User: A threonine on a helix of the target, a bacterial RNA-binding protein, sits where a nanobody's CDR1 and CDR2 meet.

The target: MSADRPPLERMRLDKWLWAARFYKTRQLANEAIENGRVKVDGARVKPAREVKPGDRLELRLGESDWTLTVRALSMQRGPAPQARTLYEEDADSRMRREREQAERRLVANPAAALKGRPTKRDRRQIHRFTGE

The starting nanobody: QVQLVESGGGLVRPGGSLRLSCAASGSGSFINVMGWYRQAPGKQRELVARIFIPDIAKYADSVKGRFTISRDNAKNAVYLQMNSLKPEDTAVYYCNAILFYYGPQEYWGQGTQVTVSS

Predicted starting complex, target first:
Amino acid sequence: MSADRPPLERMRLDKWLWAARFYKTRQLANEAIENGRVKVDGARVKPAREVKPGDRLELRLGESDWTLTVRALSMQRGPAPQARTLYEEDADSRMRREREQAERRLVANPAAALKGRPTKRDRRQIHRFTGE
Amino acid sequence: QVQLVESGGGLVRPGGSLRLSCAASGSGSFINVMGWYRQAPGKQRELVARIFIPDIAKYADSVKGRFTISRDNAKNAVYLQMNSLKPEDTAVYYCNAILFYYGPQEYWGQGTQVTVSS
Repeated sequence: MSADRPPLERMRLDKWLWAARFYKTRQLANEAIENGRVKVDGARVKPAREVKPGDRLELRLGESDWTLTVRALSMQRGPAPQARTLYEEDADSRMRREREQAERRLVANPAAALKGRPTKRDRRQIHRFTGE
Repeated sequence: QVQLVESGGGLVRPGGSLRLSCAASGSGSFINVMGWYRQAPGKQRELVARIFIPDIAKYADSVKGRFTISRDNAKNAVYLQMNSLKPEDTAVYYCNAILFYYGPQEYWGQGTQVTVSS
């Protein structure tokens, strides 16, 4: 019955970041928030902050900056394609990150460019930003 | 609680095109995954296409290059553009939706008939 499981309109930011696969564990998400690497609507926040669809997030993940909008909430941490449904990254943010990542791979492994092999896309956020 | 309504089916000649539409109602929230399955007479229901986000869509091998799935997130709607239709594409096409909030919850439409015949 819907009354027994009302849809949550908000959830904790640290849990959402974990569910969206930006961090491998909630503890890592907590630490990132406390260290100012996560902003909600332009402001530094605490890990107990709740988020809802429509909120704007800015994430510093390693050397990369992400800007995105929360699209959905989830109590579960699913595989990468499912996690990608929880947010929408700004087009400019995605394009800049992908260009910067490709440039770093060429600098770190010039032979990859000479092989003509397509650059491996990380499984996006999952493999690159698991934090452990 | 989620209701899916398909439209756009019909009769078409080989080589023709159809566009299927499916709108979700009753969700109140974003639907994580939408897709299309089909079932031909005497066959099992099979995946045709599934879309998570615009950049992540999956297709059955038999339709790759001919069918394109897309979605309108604001309307909770999914579309299937079917080009270069073949008699083998004749089937009832079912809209499918999956929500992950409390874990996977799957919903189905009633289906729309697509017939490809001379």

How do they fit together?

Advisor: Numbering sequentially along each chain, that threonine is T85. The binder's CDR2 covers its helix, while CDR3 meets target loops around L8 and M75. All structures and binding changes here are computed, not measured in the lab.

User: Does A57I leave the binder's affinity intact?

Advisor: Predicted affinity actually increases, so this becomes the parent sequence. Neither side chain at this CDR2 position steadily touches the target, so contacts don't explain the gain.

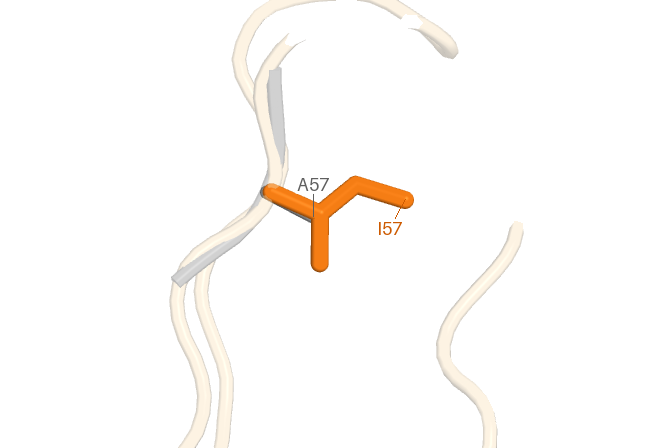
A57I, with no target residue in range; close-ups show old side chains gray, new ones orange and target residues blue. In every panel, a dashed line is a polar contact in that particular model; some don't hold up in repeat predictions, and the text doesn't count them.

User: Evaluate N32S with I53A: better, worse or equivalent?

Advisor: Much worse, with no reliable complex predicted. In the parent, N32 hydrogen-bonds to the target's T85, and I53 rests against its R84 and T85. Shortening both may leave the helix poorly covered.

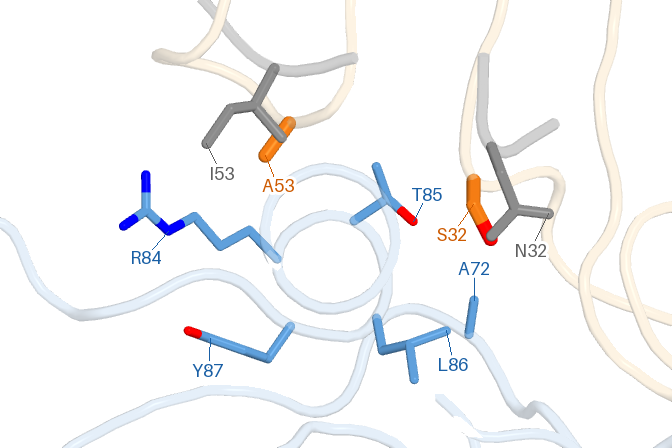
N32S and I53A near target R84 and T85.

User: Is the interaction likely to be reinforced by F30I with F100Y?

Advisor: No, the prediction has it undermined. F30 lies against the target's R71, A72 and T85, whereas isoleucine only grazes R71. Y100 keeps the backbone hydrogen bond to target S74 and contact with Q82, but the binder's Q105 leaves target A3. Losing the ring at 30 is a plausible, unproven cause.

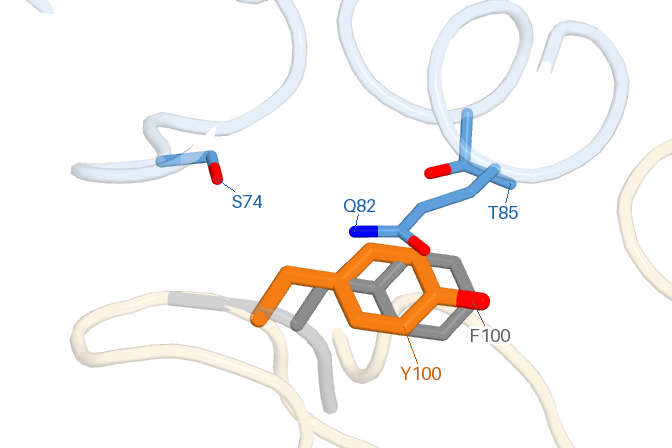
F100Y beside target S74, Q82 and T85.

User: Would F100V with Y101M leave binding unaffected?

Advisor: No, predicted binding rises, and both edits join the parent sequence. V100 keeps the contacts with target S74 and Q82. M101 still touches target P7 and L8 and pairs backbones with M75, but gives up tyrosine's hydrogen bond to L8 and packing against L73 and M75. The binder's F30 also leaves T85. Smaller side chains may let CDR3 settle more easily, though neither edit can be credited alone.

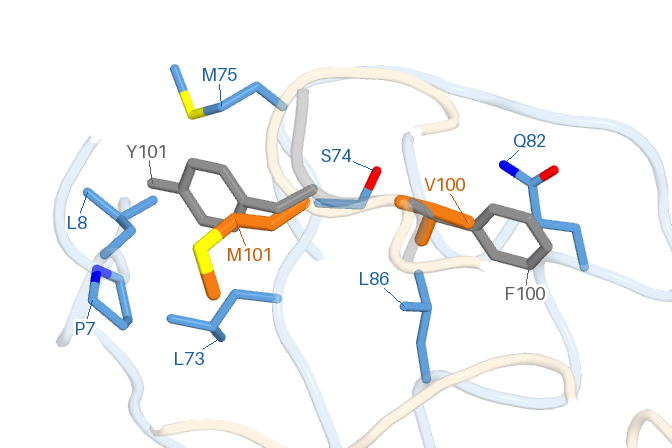
F100V and Y101M among target P7, L8, S74, M75 and Q82.

User: What verdict would you give Y102I?

Advisor: Strongly unfavourable; the modelled complex becomes uncertain. Y102 nestles against the target's R5, L8 and M75 and hydrogen-bonds to the backbone of P6. Isoleucine lacks both ring and hydroxyl, so it probably cannot bridge these loops.

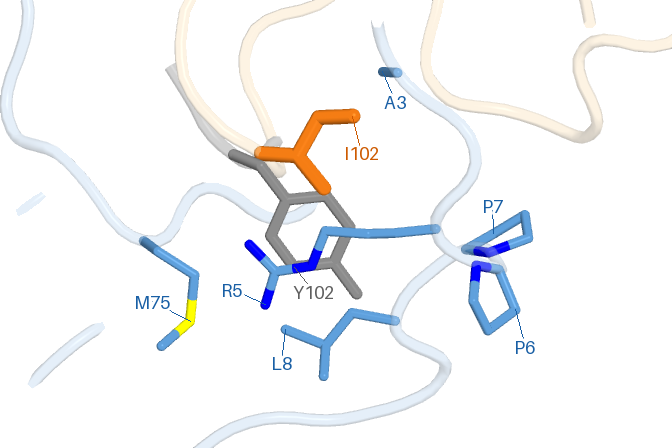
Y102I laid onto the parent's pose, near target R5, P6, L8 and M75.

User: How does binding shift, if at all, with S27Y?

Advisor: It hardly shifts in the prediction, so the parent sequence stays. Both side chains merely brush the target's P7, suggesting an edge position with room to spare. The binder's F30 regains T85, without evident benefit.

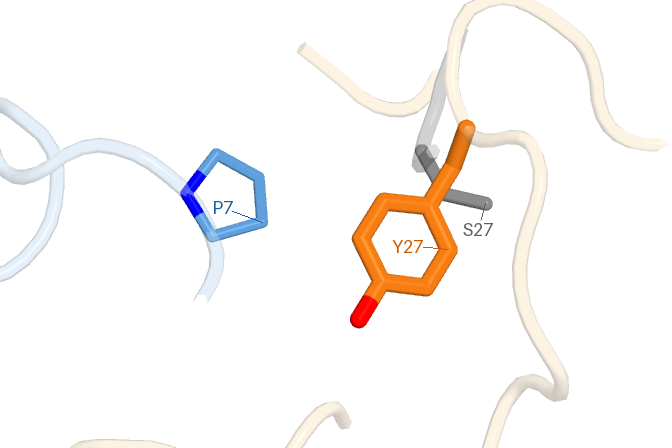
S27Y beside target P7.

User: Does affinity survive Q105K with Y107E?

Advisor: No, predicted affinity drops sharply, and the binder has no dependable placement. Q105 only skims the target's A3, and Y107 has no lasting target contact, so the interface offers little explanation. The new charges might disturb CDR3 itself.

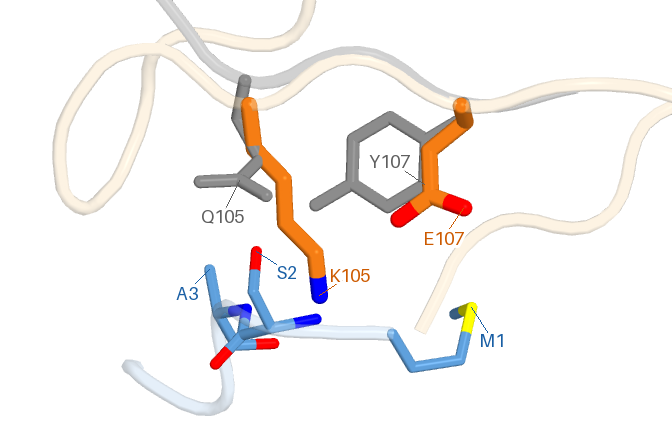
Q105K and Y107E laid onto the parent's pose, near target M1, S2 and A3.

User: Is F52L with I53M better, worse or equivalent?

Advisor: Far worse, with no convincing complex predicted. F52 covers the target's P81, Q82 and T85, beside I53. Both replacements are hydrophobic, which suggests that this helix also demands a particular shape.

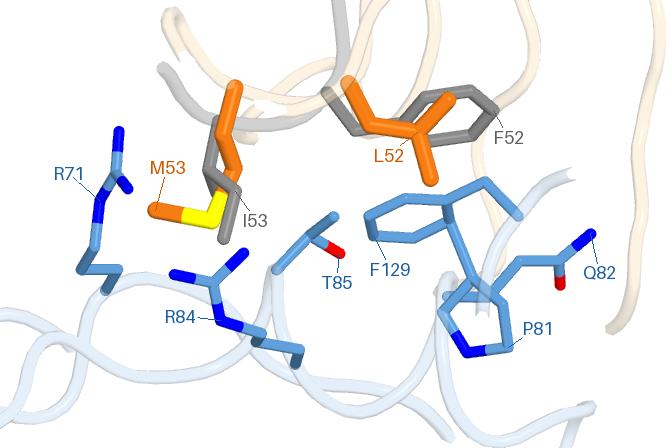
F52L and I53M near target P81, Q82, R84 and T85.

User: Is N32Y with Q105M likely to reinforce the interaction?

Advisor: No, it is predicted to be badly undermined, leaving the pose unresolved. Tyrosine may be too bulky to replace N32's hydrogen bond to target T85, though the edit at Q105, near target A3, could contribute.

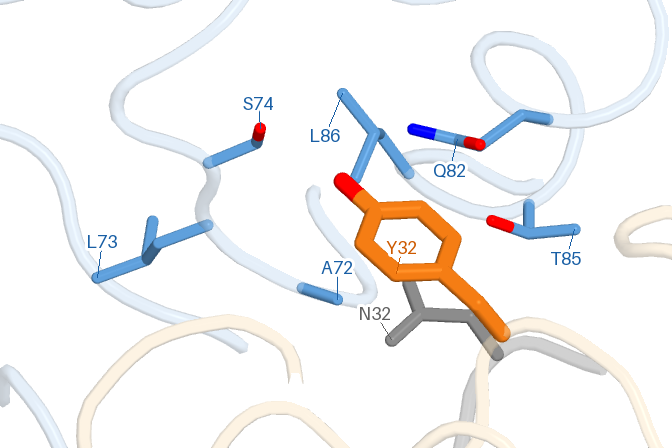
N32Y laid onto the parent's pose, near target A72, S74 and T85.

User: Is it true that Y107G would leave binding unaffected?

Advisor: No, predicted binding falls steeply, and no clear pose emerges. Since Y107 makes no steady target contact, its ring may instead support CDR3, which flexible glycine could loosen.

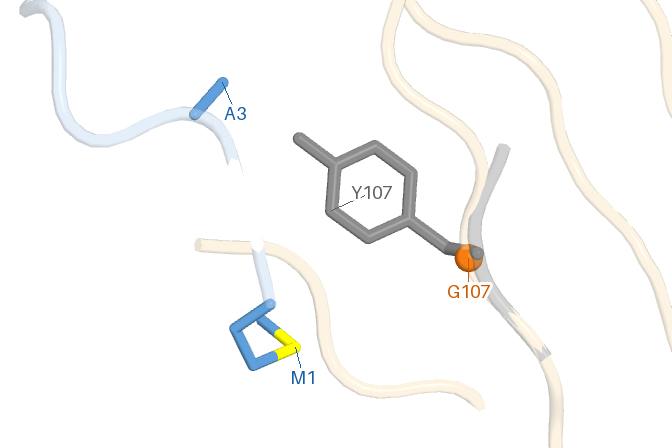
Y107G laid onto the parent's pose, near target M1 and A3.

User: What is your verdict on M101R with Y102R?

Advisor: Very unfavourable; no trustworthy complex is predicted. The parent's residues cover a largely nonpolar target patch of P7, L8 and M75. Arginines would bring charge onto it, close to the target's own positive R5, which probably disrupts the fit.

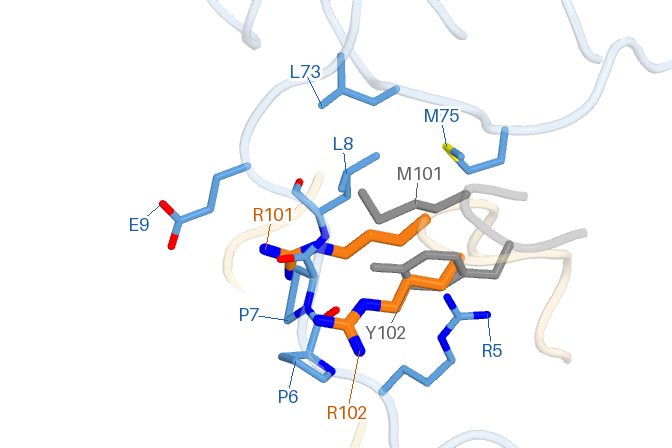
M101R and Y102R laid onto the parent's pose, near target R5, P7, L8 and M75.

User: Can you tell me how binding shifts with F52Y?

Advisor: Far downward in the prediction, with the pose left in doubt. The edit only adds a hydroxyl to the ring lying on target P81, Q82 and T85. That spot may lack space or a partner for a polar group.

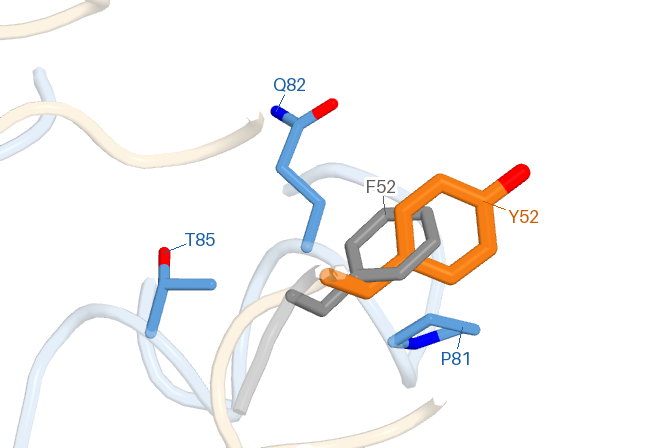
F52Y laid onto the parent's pose, against target P81, Q82 and T85.

User: Does I53T leave affinity intact?

Advisor: No, expected affinity plunges, and the binder finds no secure position. Threonine is branched like isoleucine but smaller and polar, so it probably covers the nonpolar parts of target R84 and T85 less well.

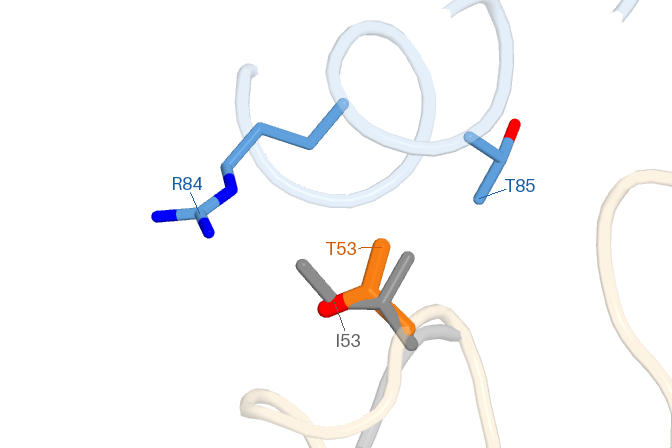
I53T beside target R84 and T85.

User: How would you rate G28F with M101F?

Advisor: A worse binder, by prediction. F101 keeps methionine's contacts and adds packing against target L73 and M75. However, position 28 loses its faint touch on target P7, and the binder's F30 leaves R71. Either edit could be responsible; extra contact at 101 doesn't guarantee a gain.

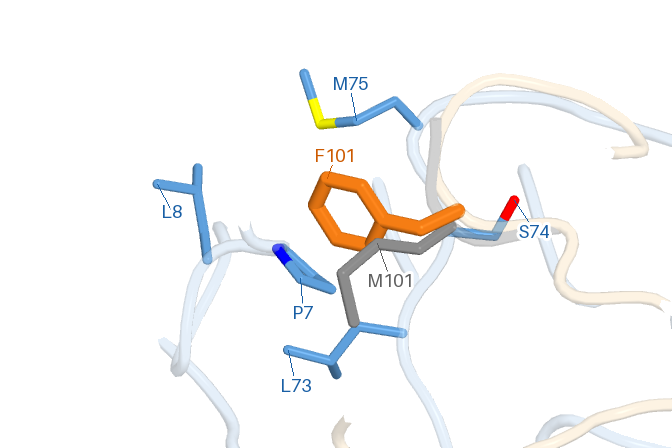
M101F among target P7, L8, L73 and M75.

User: Is the interaction likely to be strengthened by G28L with I53T?

Advisor: No, it is predicted to weaken greatly, with no credible pose. I53T alone does the same, presumably by uncovering target R84 and T85. That says little about G28L, near target P7, except that it offers no rescue.

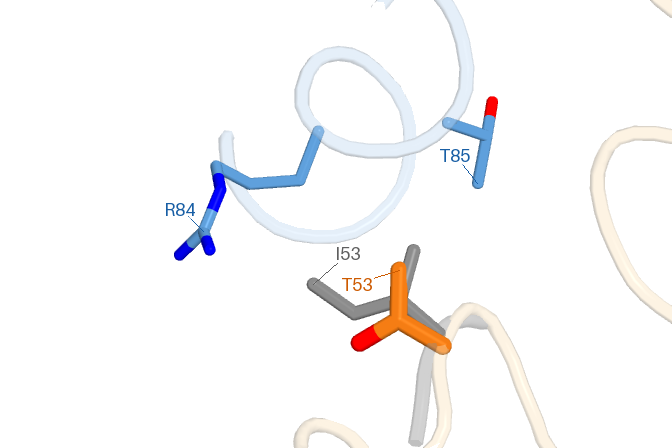
I53T laid onto the parent's pose, beside target R84 and T85.

User: Would S27H with Y107F leave binding unaffected?

Advisor: Yes, predicted binding is essentially unchanged, and the parent sequence stands. H27 loses serine's light touch on target P7, F107 stays off the target, and the binder's F30 regains T85. This fits the idea that position 107 needs its ring more than its hydroxyl.

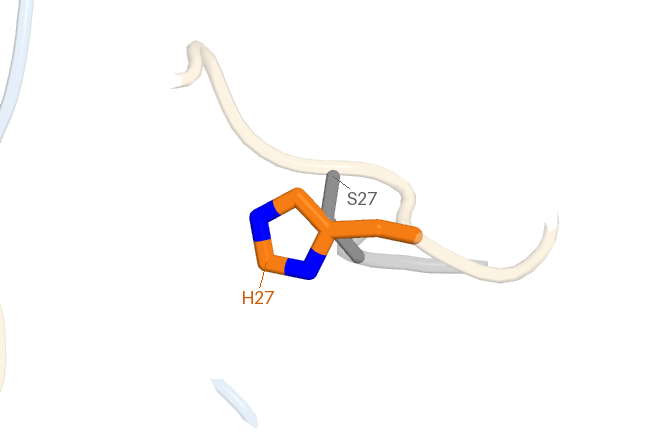
S27H, with no target residue in range.

User: What verdict does F30P get?

Advisor: Strongly unfavourable; the predicted complex loses definition. Proline removes the ring resting on target R71 and A72 and constrains the backbone, which may also distort CDR1.

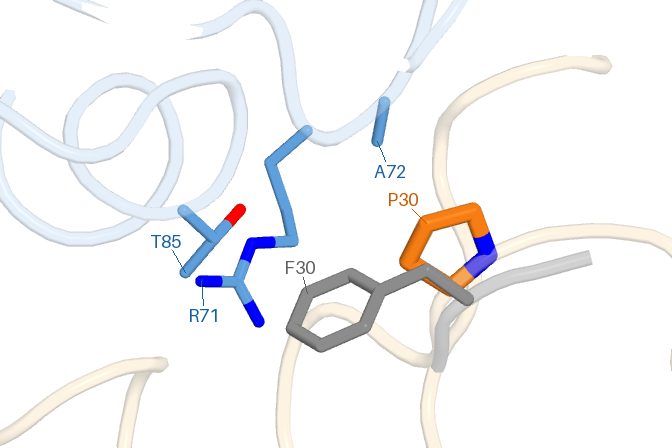
F30P laid onto the parent's pose, near target R71, A72 and T85.

User: Which design comes out best across these rounds?

Advisor: The one carrying A57I, F100V and Y101M. It is predicted to bind far better than the start, with a confidently modelled interface.

Its sequence: QVQLVESGGGLVRPGGSLRLSCAASGSGSFINVMGWYRQAPGKQRELVARIFIPDIIKYADSVKGRFTISRDNAKNAVYLQMNSLKPEDTAVYYCNAILVMYGPQEYWGQGTQVTVSS

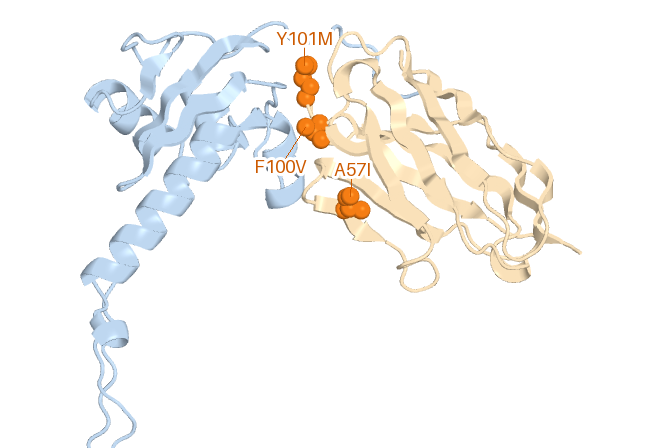
The final complex, target pale blue and binder pale orange, with side chains that differ from the start as orange spheres.

User: So what does this target want from a binder?

Advisor: The predictions favour closely fitted nonpolar side chains on the target's P81 to T85 helix: phenylalanine at binder position 52 and isoleucine at 53. N32 supplies a hydrogen bond to T85, though it is never edited alone. The binder's I56, against P81 and R84, and D55, in a salt bridge with R94, go untested.

On the target's loops, they favour F30 against R71 and A72, V100 with M101 making backbone bonds to S74 and M75, and Y102 reaching the backbone of P6. Away from the target, they prefer isoleucine over alanine at 57 and an aromatic ring at 107, while position 27 is tolerant.

They argue against added polarity at 52 or 53, paired arginines at 101 and 102, and removing the rings at 30, 102 or 107.